Biochemist: The target is flavodoxin from Bacillota: MKILIVFVSSHGTTEKAAHILCDFLDGNVEIVDLNMNAHLDLTPYDGVIIGASIHGGLISRKEKKFISKNIDTLSTKKIGLFLCCMREGEEAVEQFEHAFPKELRDIALTSGLFGGEFIFSKMNMLEKMIVKKVSGETDDISKLDVGLIKEFARQFNAEILCDI

The starting nanobody, numbered sequentially along its chain, is: QVQLVESGGGLVQAGGSLRLSCAASGSIASDNTRGWYRQAPGKQRELVATISNTGIINYADSVKGRFTISRDNAKNTVYLQMNSLKPEDTAVYYCRHLQWLNGITSVYWGQGTQVTVSS

The predicted pose of the binder on its target:
């Protein structure tokens, strides 16, 4: 079993979530930052997990291009999707639905909302001011939910095993 | 690709010792960290110990002072010396190889070796 976790992370939160996730996945995992690797051959992978974060209400253009370019191939794989965002409840669901196209969401076996982080040392001045104004936070905060990451892995592992 | 072969598990009485080995073969990147994880029945895997290619070591709190991780780079082998074993150390022990090459992080697992500590 070979699994690709692919992501784009502006402030490292999605990357952190991917590394936590791989500790609980069954099988061999490759973790790839699309900022570092523009071209991926998906042929070797049985499963693909796409991780994203929201900044300014949008996911990265590189992730949108990766999804649109590979949508036909992705439909032949075991798909997991996760989003790291600070919004909760219905707002988080809305951000998830804006992040991933319906065609991809419909084929995903497992989806997750892992929470997010504010890491001020990695933010520019405008980002810091917006976060302080909206959230009231002035220090780093992590709301990554490892329990949800573990549950996502458990569900994804079950789907991989069933296909053997 | 990397293949991992674990050995050295078995049944031992509480207070006893075991030494686990993890031999790696294949396309091994120089920038790597290898470690041991364990999984008890009904639980998810947990970290036990890691060692980097430069010798940076980390232990889980539950094993500090009892377990020692080491590596032999010439043999591409990592060892876990387990002393003062307790029944709660009973688990399947998995070797994990983490490497970075050309912007890709790759994670490989061994087949697991059973460690059973009787009281």
């Amino acid at each position: 079993m070979k699994i690709l976790i692919v992501f784009v992370s502006s402030h490292g939160t999605t990357e952190k979530a991917a590394h936590i996730l791989c500790d609980f996945l069954d099988g061999n995992v490759e973790i790839v930052d699309l900022n570092m690797n523009a071209h991926l051959d998906l042929t070797p992978y049985d499963g693909v997990i796409i991780g994203a974060s929201i900044h300014g209400g949008l996911i990265s253009r590189k992730e949108k291009k990766f999804i649109s370019k590979n949508i036909d191939t992705l439909s032949t794989k075991k798909i997991g999707l996760f989003l790291c965002c600070m919004r909760e409840g219905e707002e988080a669901v809305e951000q998830f639905e804006h992040a991933f196209p319906k065609e991809l969401r419909d084929i995903a076996l497992t989806s997750g909302l892992f929470g997010g982080e504010f890491i001020f040392s990695k933010m520019n001045m405008l980002e810091k001011m917006i976060v302080k104004k909206v959230s009231g936070e002035t220090d780093d905060i992590s709301k990554l939910d490892v329990g949800l990451i573990k549950e996502f892995a458990r569900q994804f592992n079950a789907e991989i095993l069933c296909d053997i | 690709q990397v293949q991992l072969v674990e050995s050295g598990g078995g049944l031992v009485q509480a207070g006893g010792s075991l030494r686990l080995s993890c031999a790696a073969s294949g396309s091994i990147a120089s920038d790597n960290t290898r470690g041991w994880y364990r999984q008890a029945p009904g639980k998810q895997r947990e970290l036990v110990a890691t060692i980097s290619n430069t010798g940076i070591i980390n232990y889980a709190d539950s094993v500090k002072g009892r377990f020692t991780i080491s590596r032999d780079n010439a043999k591409n082998t990592v060892y876990l010396q387990m002393n003062s074993l307790k029944p709660e150390d009973t688990a399947v022990y998995y070797c994990r190889h983490l490497q970075w090459l050309n912007g890709i992080t790759s994670v490989y697992w061994g087949q697991g070796t059973q460690v059973t500590v009787s009281s």

Structural biologist: All structures and effects on binding here are computed predictions, not measurements.

Biochemist: What does the binder swap I104W do in the first round?

Structural biologist: I104, in CDR3, has no assignable contacts because the starting design, our initial template, cannot be placed reliably on the target. The swap ranks worse. Placement stays uncertain, leaving the loss unexplained.

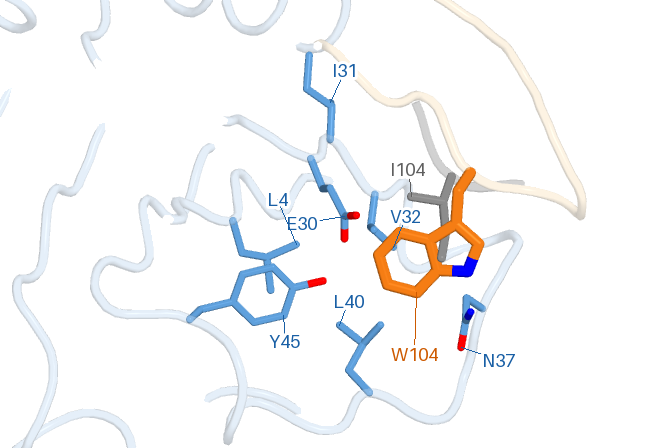
I104W is shown with the old side chain gray, the new one orange, and target residues, including E30, V32 and N37, blue. Throughout, dashed lines are the polar contacts of just the one model drawn; the text goes by what most predictions agree on, which may be fewer bonds.

Biochemist: And removing that side chain with I104G?

Structural biologist: Against the same unplaced template, predicted affinity falls. No clear pose emerges, so contacts cannot say why.

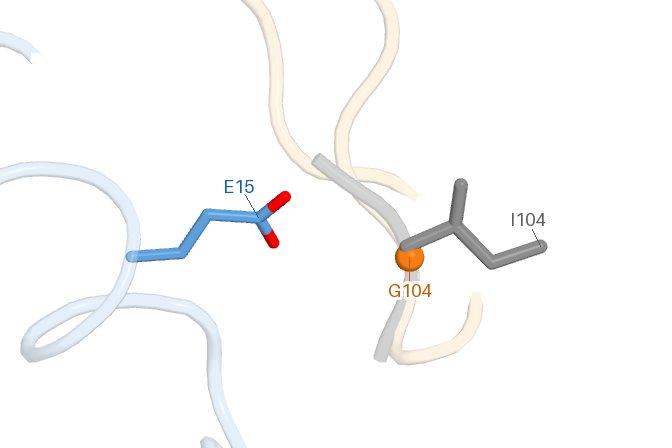
I104G is overlaid near target E15.

Biochemist: What about R96H/I104P/T105R?

Structural biologist: None of these CDR3 residues has a defined partner. The combination is predicted to be harmful. It too lacks a dependable pose, and no single swap can be blamed.

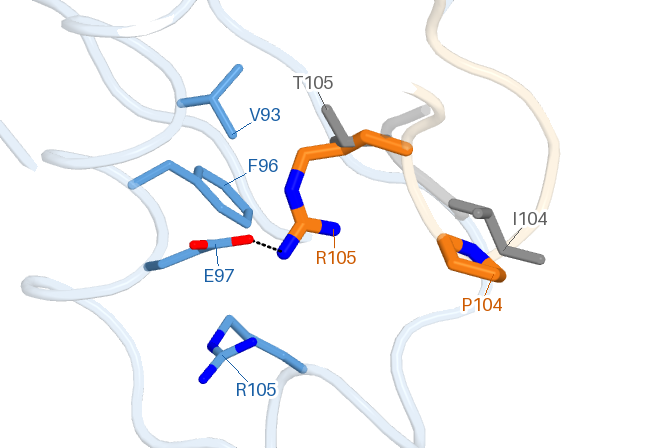
I104P/T105R is overlaid near target V93, F96, E97 and R105.

Biochemist: How does L98Q fare?

Structural biologist: L98, also in CDR3, has no known contacts. This design ranks better and becomes the template. It adopts a defined pose, with binder T105 and V107 forming backbone hydrogen bonds to target strand residues I31 and V29. Q98 only grazes target H19, so the polar side chain may help indirectly, perhaps through loop shape.

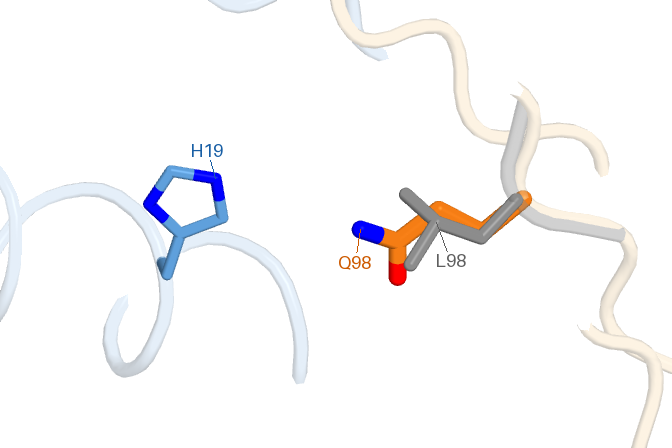
L98Q appears beside target H19.

Biochemist: What happens with R96W/I104Y?

Structural biologist: Binder R96 forms a salt bridge with D23 on a target helix, while I104 rests against target E30 and V32. Predicted affinity falls sharply, and the pose becomes uncertain. Losing the charge pair, crowding the strand, or both could be responsible.

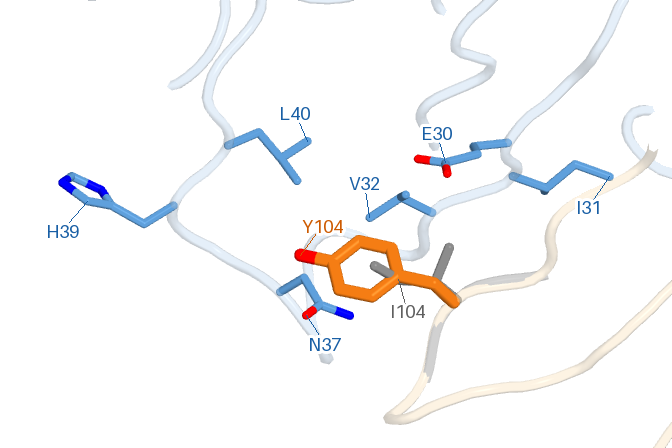
I104Y is overlaid near target E30, V32 and N37.

Biochemist: And I104N alone?

Structural biologist: It replaces the isoleucine covering target E30 and V32, and ranks far worse. The binder loses its clear placement. Asparagine is similar in size but polar, suggesting that this spot favors hydrophobic packing.

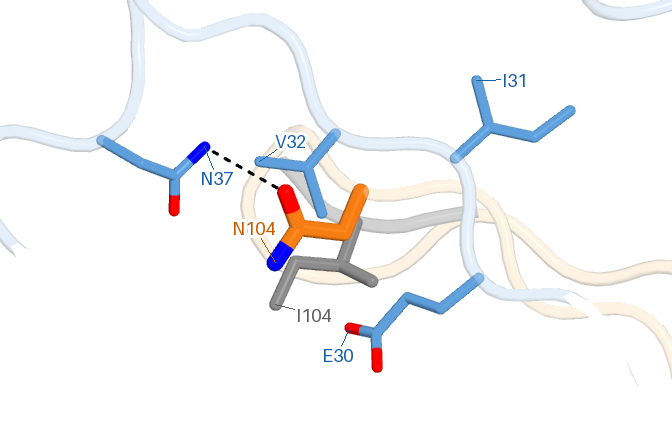
I104N appears with target E30, I31, V32 and N37.

Biochemist: What about T105S/S106N?

Structural biologist: Besides its backbone bond, T105 packs against target H19 and I31, while S106 hydrogen-bonds to target E30. The pair is predicted to weaken binding, with no reliable pose. Serine lacks threonine's methyl group and asparagine changes the hydrogen bond's reach, so either might matter.

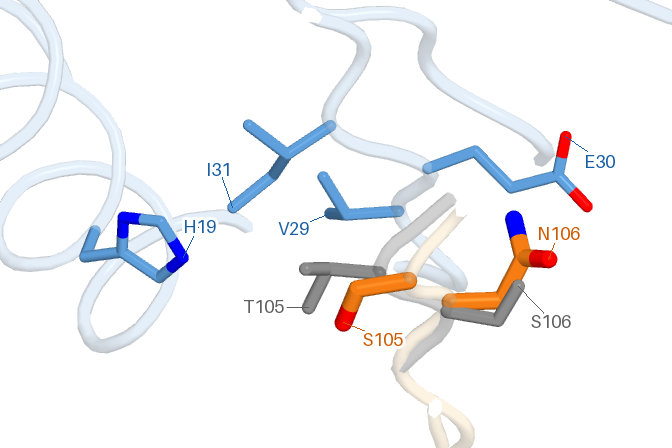
T105S/S106N is overlaid near target H19, E30 and I31.

Biochemist: How does I104V/S106N/Y108V compare?

Structural biologist: I104 touches target E30 and V32, S106 bonds to that same glutamate, and Y108 lies against target N28. The variant is expected to be a weaker binder. Its placement is unresolved. Smaller side chains at 104 and 108 may cover the strand less well, though S106N could also contribute.

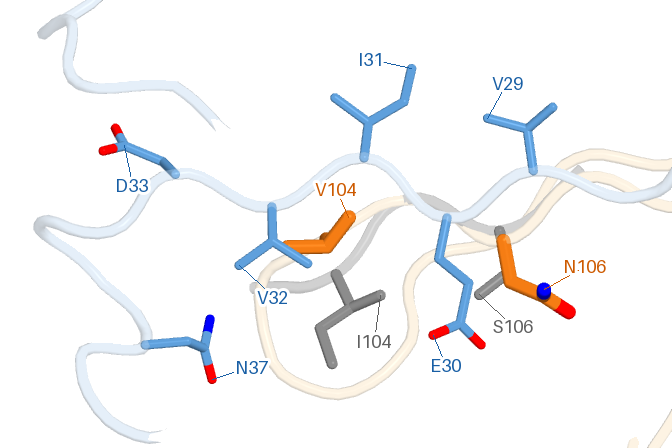
I104V/S106N is overlaid near target E30, I31 and V32.

Biochemist: And R96K/V107T/Y108F?

Structural biologist: R96 pairs with target D23, V107 touches target C22 alongside its backbone bond, and Y108 meets target N28. This round ranks worse, without a trustworthy pose. Threonine may put a hydroxyl where a nonpolar group fits better, but its effect is not isolated.

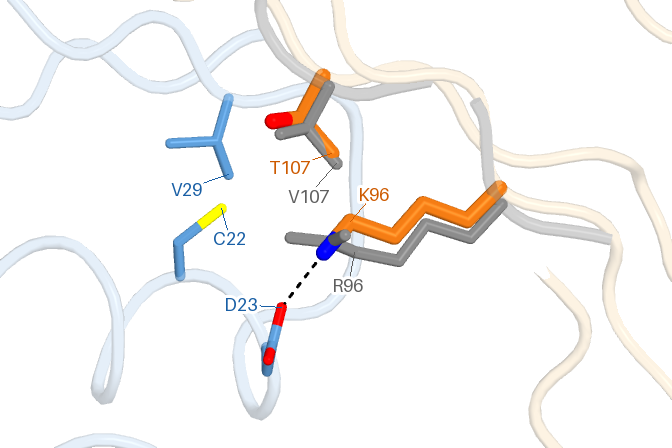
R96K/V107T appears with target C22, D23 and V29.

Biochemist: What about R96K/V107I?

Structural biologist: The old residues again contact target D23, C22 and V29. Predicted affinity rises, making this the template. K96 keeps the salt bridge, while I107 keeps the backbone bond and packs against target C22, V29 and I31. In the framework, Q44 gains packing with target F24 and W109 with target D23, but R45 loses its salt bridge to target D26, and W109 its hydrogen bond to the backbone of target G27. Fuller hydrophobic packing at 107 plausibly helps, although neither swap appears alone.

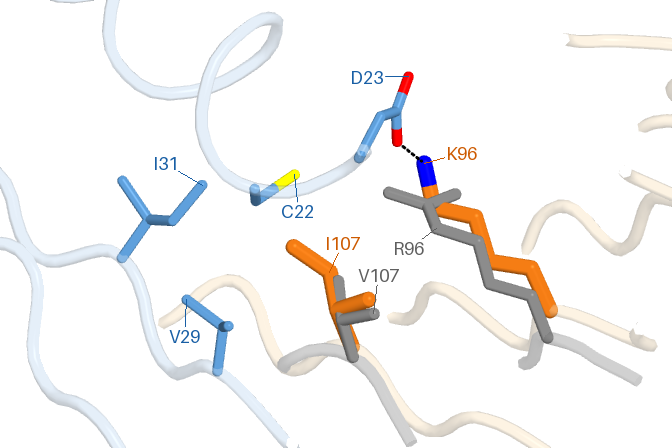
R96K/V107I appears with target C22, D23, V29 and I31.

Biochemist: What does K96W/Y108H do?

Structural biologist: K96 pairs with target D23, and Y108 rests on target N28. The swaps are predicted to weaken binding greatly, leaving no clear pose. Both variants with tryptophan at 96 fare badly, consistent with a need for positive charge, though each carries another swap.

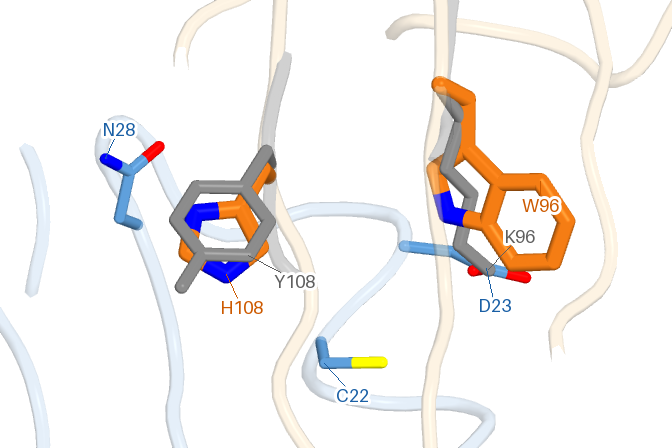
K96W/Y108H appears with target C22, D23 and N28.

Biochemist: And I104W on this template?

Structural biologist: Here I104 lies against target E30 and V32. The swap ranks far worse, and placement becomes unreliable. Hydrophobicity alone seems insufficient, since the large, flat ring may not fit where isoleucine does.

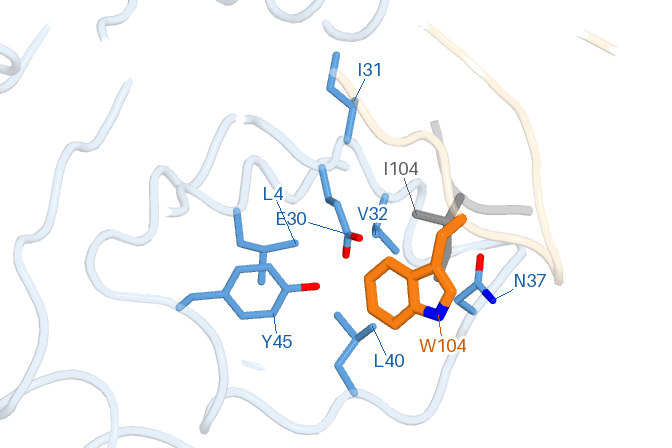
I104W is overlaid near target E30, V32 and N37.

Biochemist: How about A29G/W100R/N102P?

Structural biologist: A29 in CDR1 and W100 in CDR3 make no consistent target contact, while the backbone of N102 hydrogen-bonds to target N37. The trio is predicted to strengthen binding greatly and becomes the template. G29 and R100 still lack steady partners, and P102 just brushes target M36 and N37. However, binder G103 gains a backbone-to-backbone bond with target D33, and I104 trades packing against target E30 for N37. Proline may shape the loop to extend the strand pairing, but any of the three could contribute.

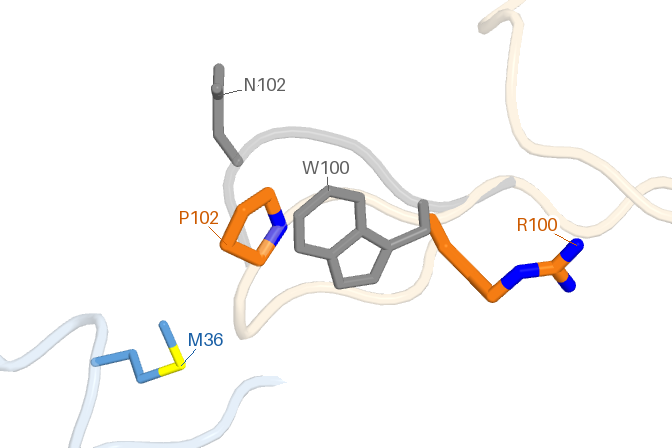
W100R/N102P is overlaid near target M36.

Biochemist: What follows from P102L/T105N/Y108I?

Structural biologist: P102 skims target M36 and N37, T105 meets target H19 and the I31 backbone, and Y108 touches target N28. This is expected to be a much weaker binder. With its pose undefined, a looser loop and disturbed packing are only possible explanations.

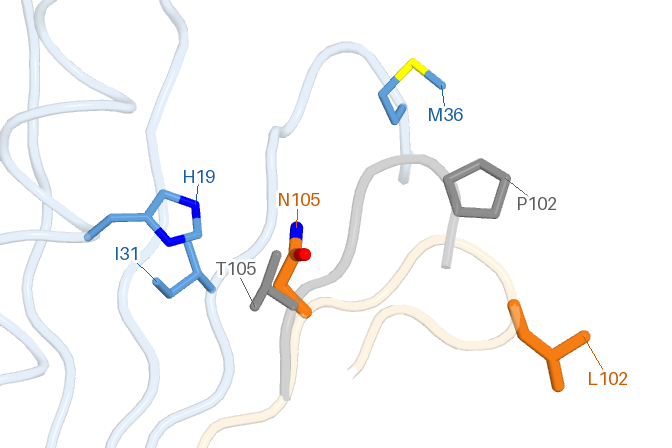
P102L/T105N appears with target H19, I31 and M36.

Biochemist: And T105V/Y108H?

Structural biologist: T105 starts with those same target partners, H19 and I31, and Y108 with N28. The pair ranks worse. V105 preserves both contacts, whereas H108 hardly reaches N28. The smaller ring may explain the drop, though losing threonine's hydroxyl could also matter.

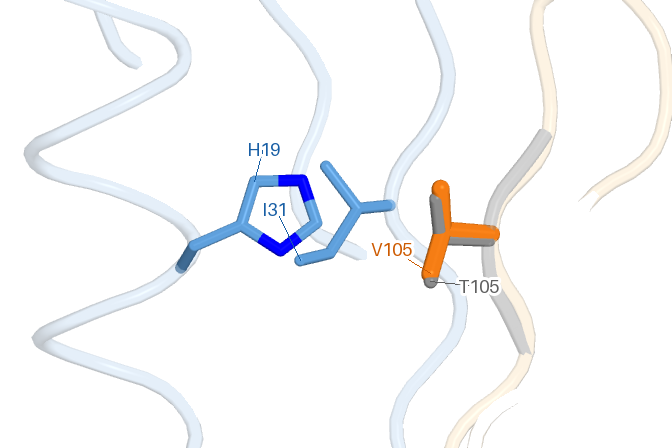
T105V appears with target H19 and I31.

Biochemist: What does G103Q do?

Structural biologist: The backbone of G103 hydrogen-bonds to target N37 and to the backbone of target D33. The swap is predicted to be very harmful. Q103 packs against N37 but loses both bonds, and binder I104 shifts from N37 back to target E30. Glycine probably permits a backbone shape or close approach that glutamine cannot match.

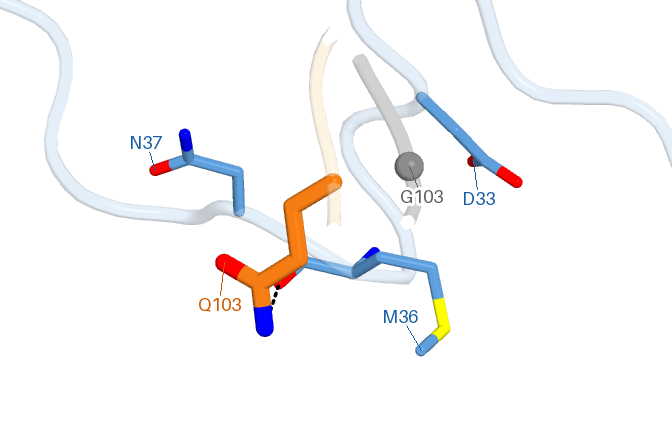
G103Q appears with target D33, M36 and N37.

Biochemist: Which design is best overall?

Structural biologist: The template from round thirteen, carrying A29G/R96K/L98Q/W100R/N102P/V107I, ranks far better than the start and has a confidently predicted interface. Its sequence is: QVQLVESGGGLVQAGGSLRLSCAASGSIGSDNTRGWYRQAPGKQRELVATISNTGIINYADSVKGRFTISRDNAKNTVYLQMNSLKPEDTAVYYCKHQQRLPGITSIYWGQGTQVTVSS

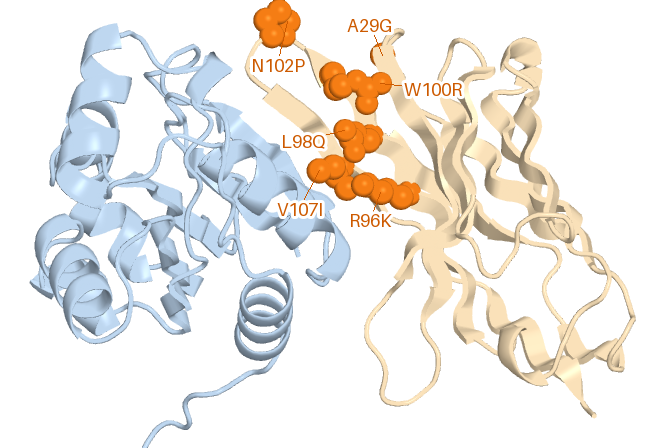
The final complex shows the target in pale blue and the binder in pale orange, with side chains that differ from the start as orange spheres.

Biochemist: So what does this target want from a binder?

Structural biologist: The predictions favor a CDR3 running along the target's strand, with binder G103, T105 and I107 pairing backbone to backbone with target D33, I31 and V29. They favor glycine at 103 and isoleucine at 104, against target V32 and N37. Though the evidence comes from combined swaps, they also favor threonine at 105 by target H19, serine at 106 bonding to target E30, a branched hydrophobe at 107 by target C22, tyrosine at 108 over target N28, and a positive charge at 96 facing target D23.

Framework Y37, Q44, R45 and W109 complete the modelled interface around target D23, F24, L25, N28 and K150. Binder Q98 and the G29, R100 and P102 group are worth keeping despite little direct contact. The predictions disfavor tryptophan, asparagine or glycine at 104 and glutamine at 103, and, less certainly, removing the charge at 96, adding polarity at 107 or shrinking 108.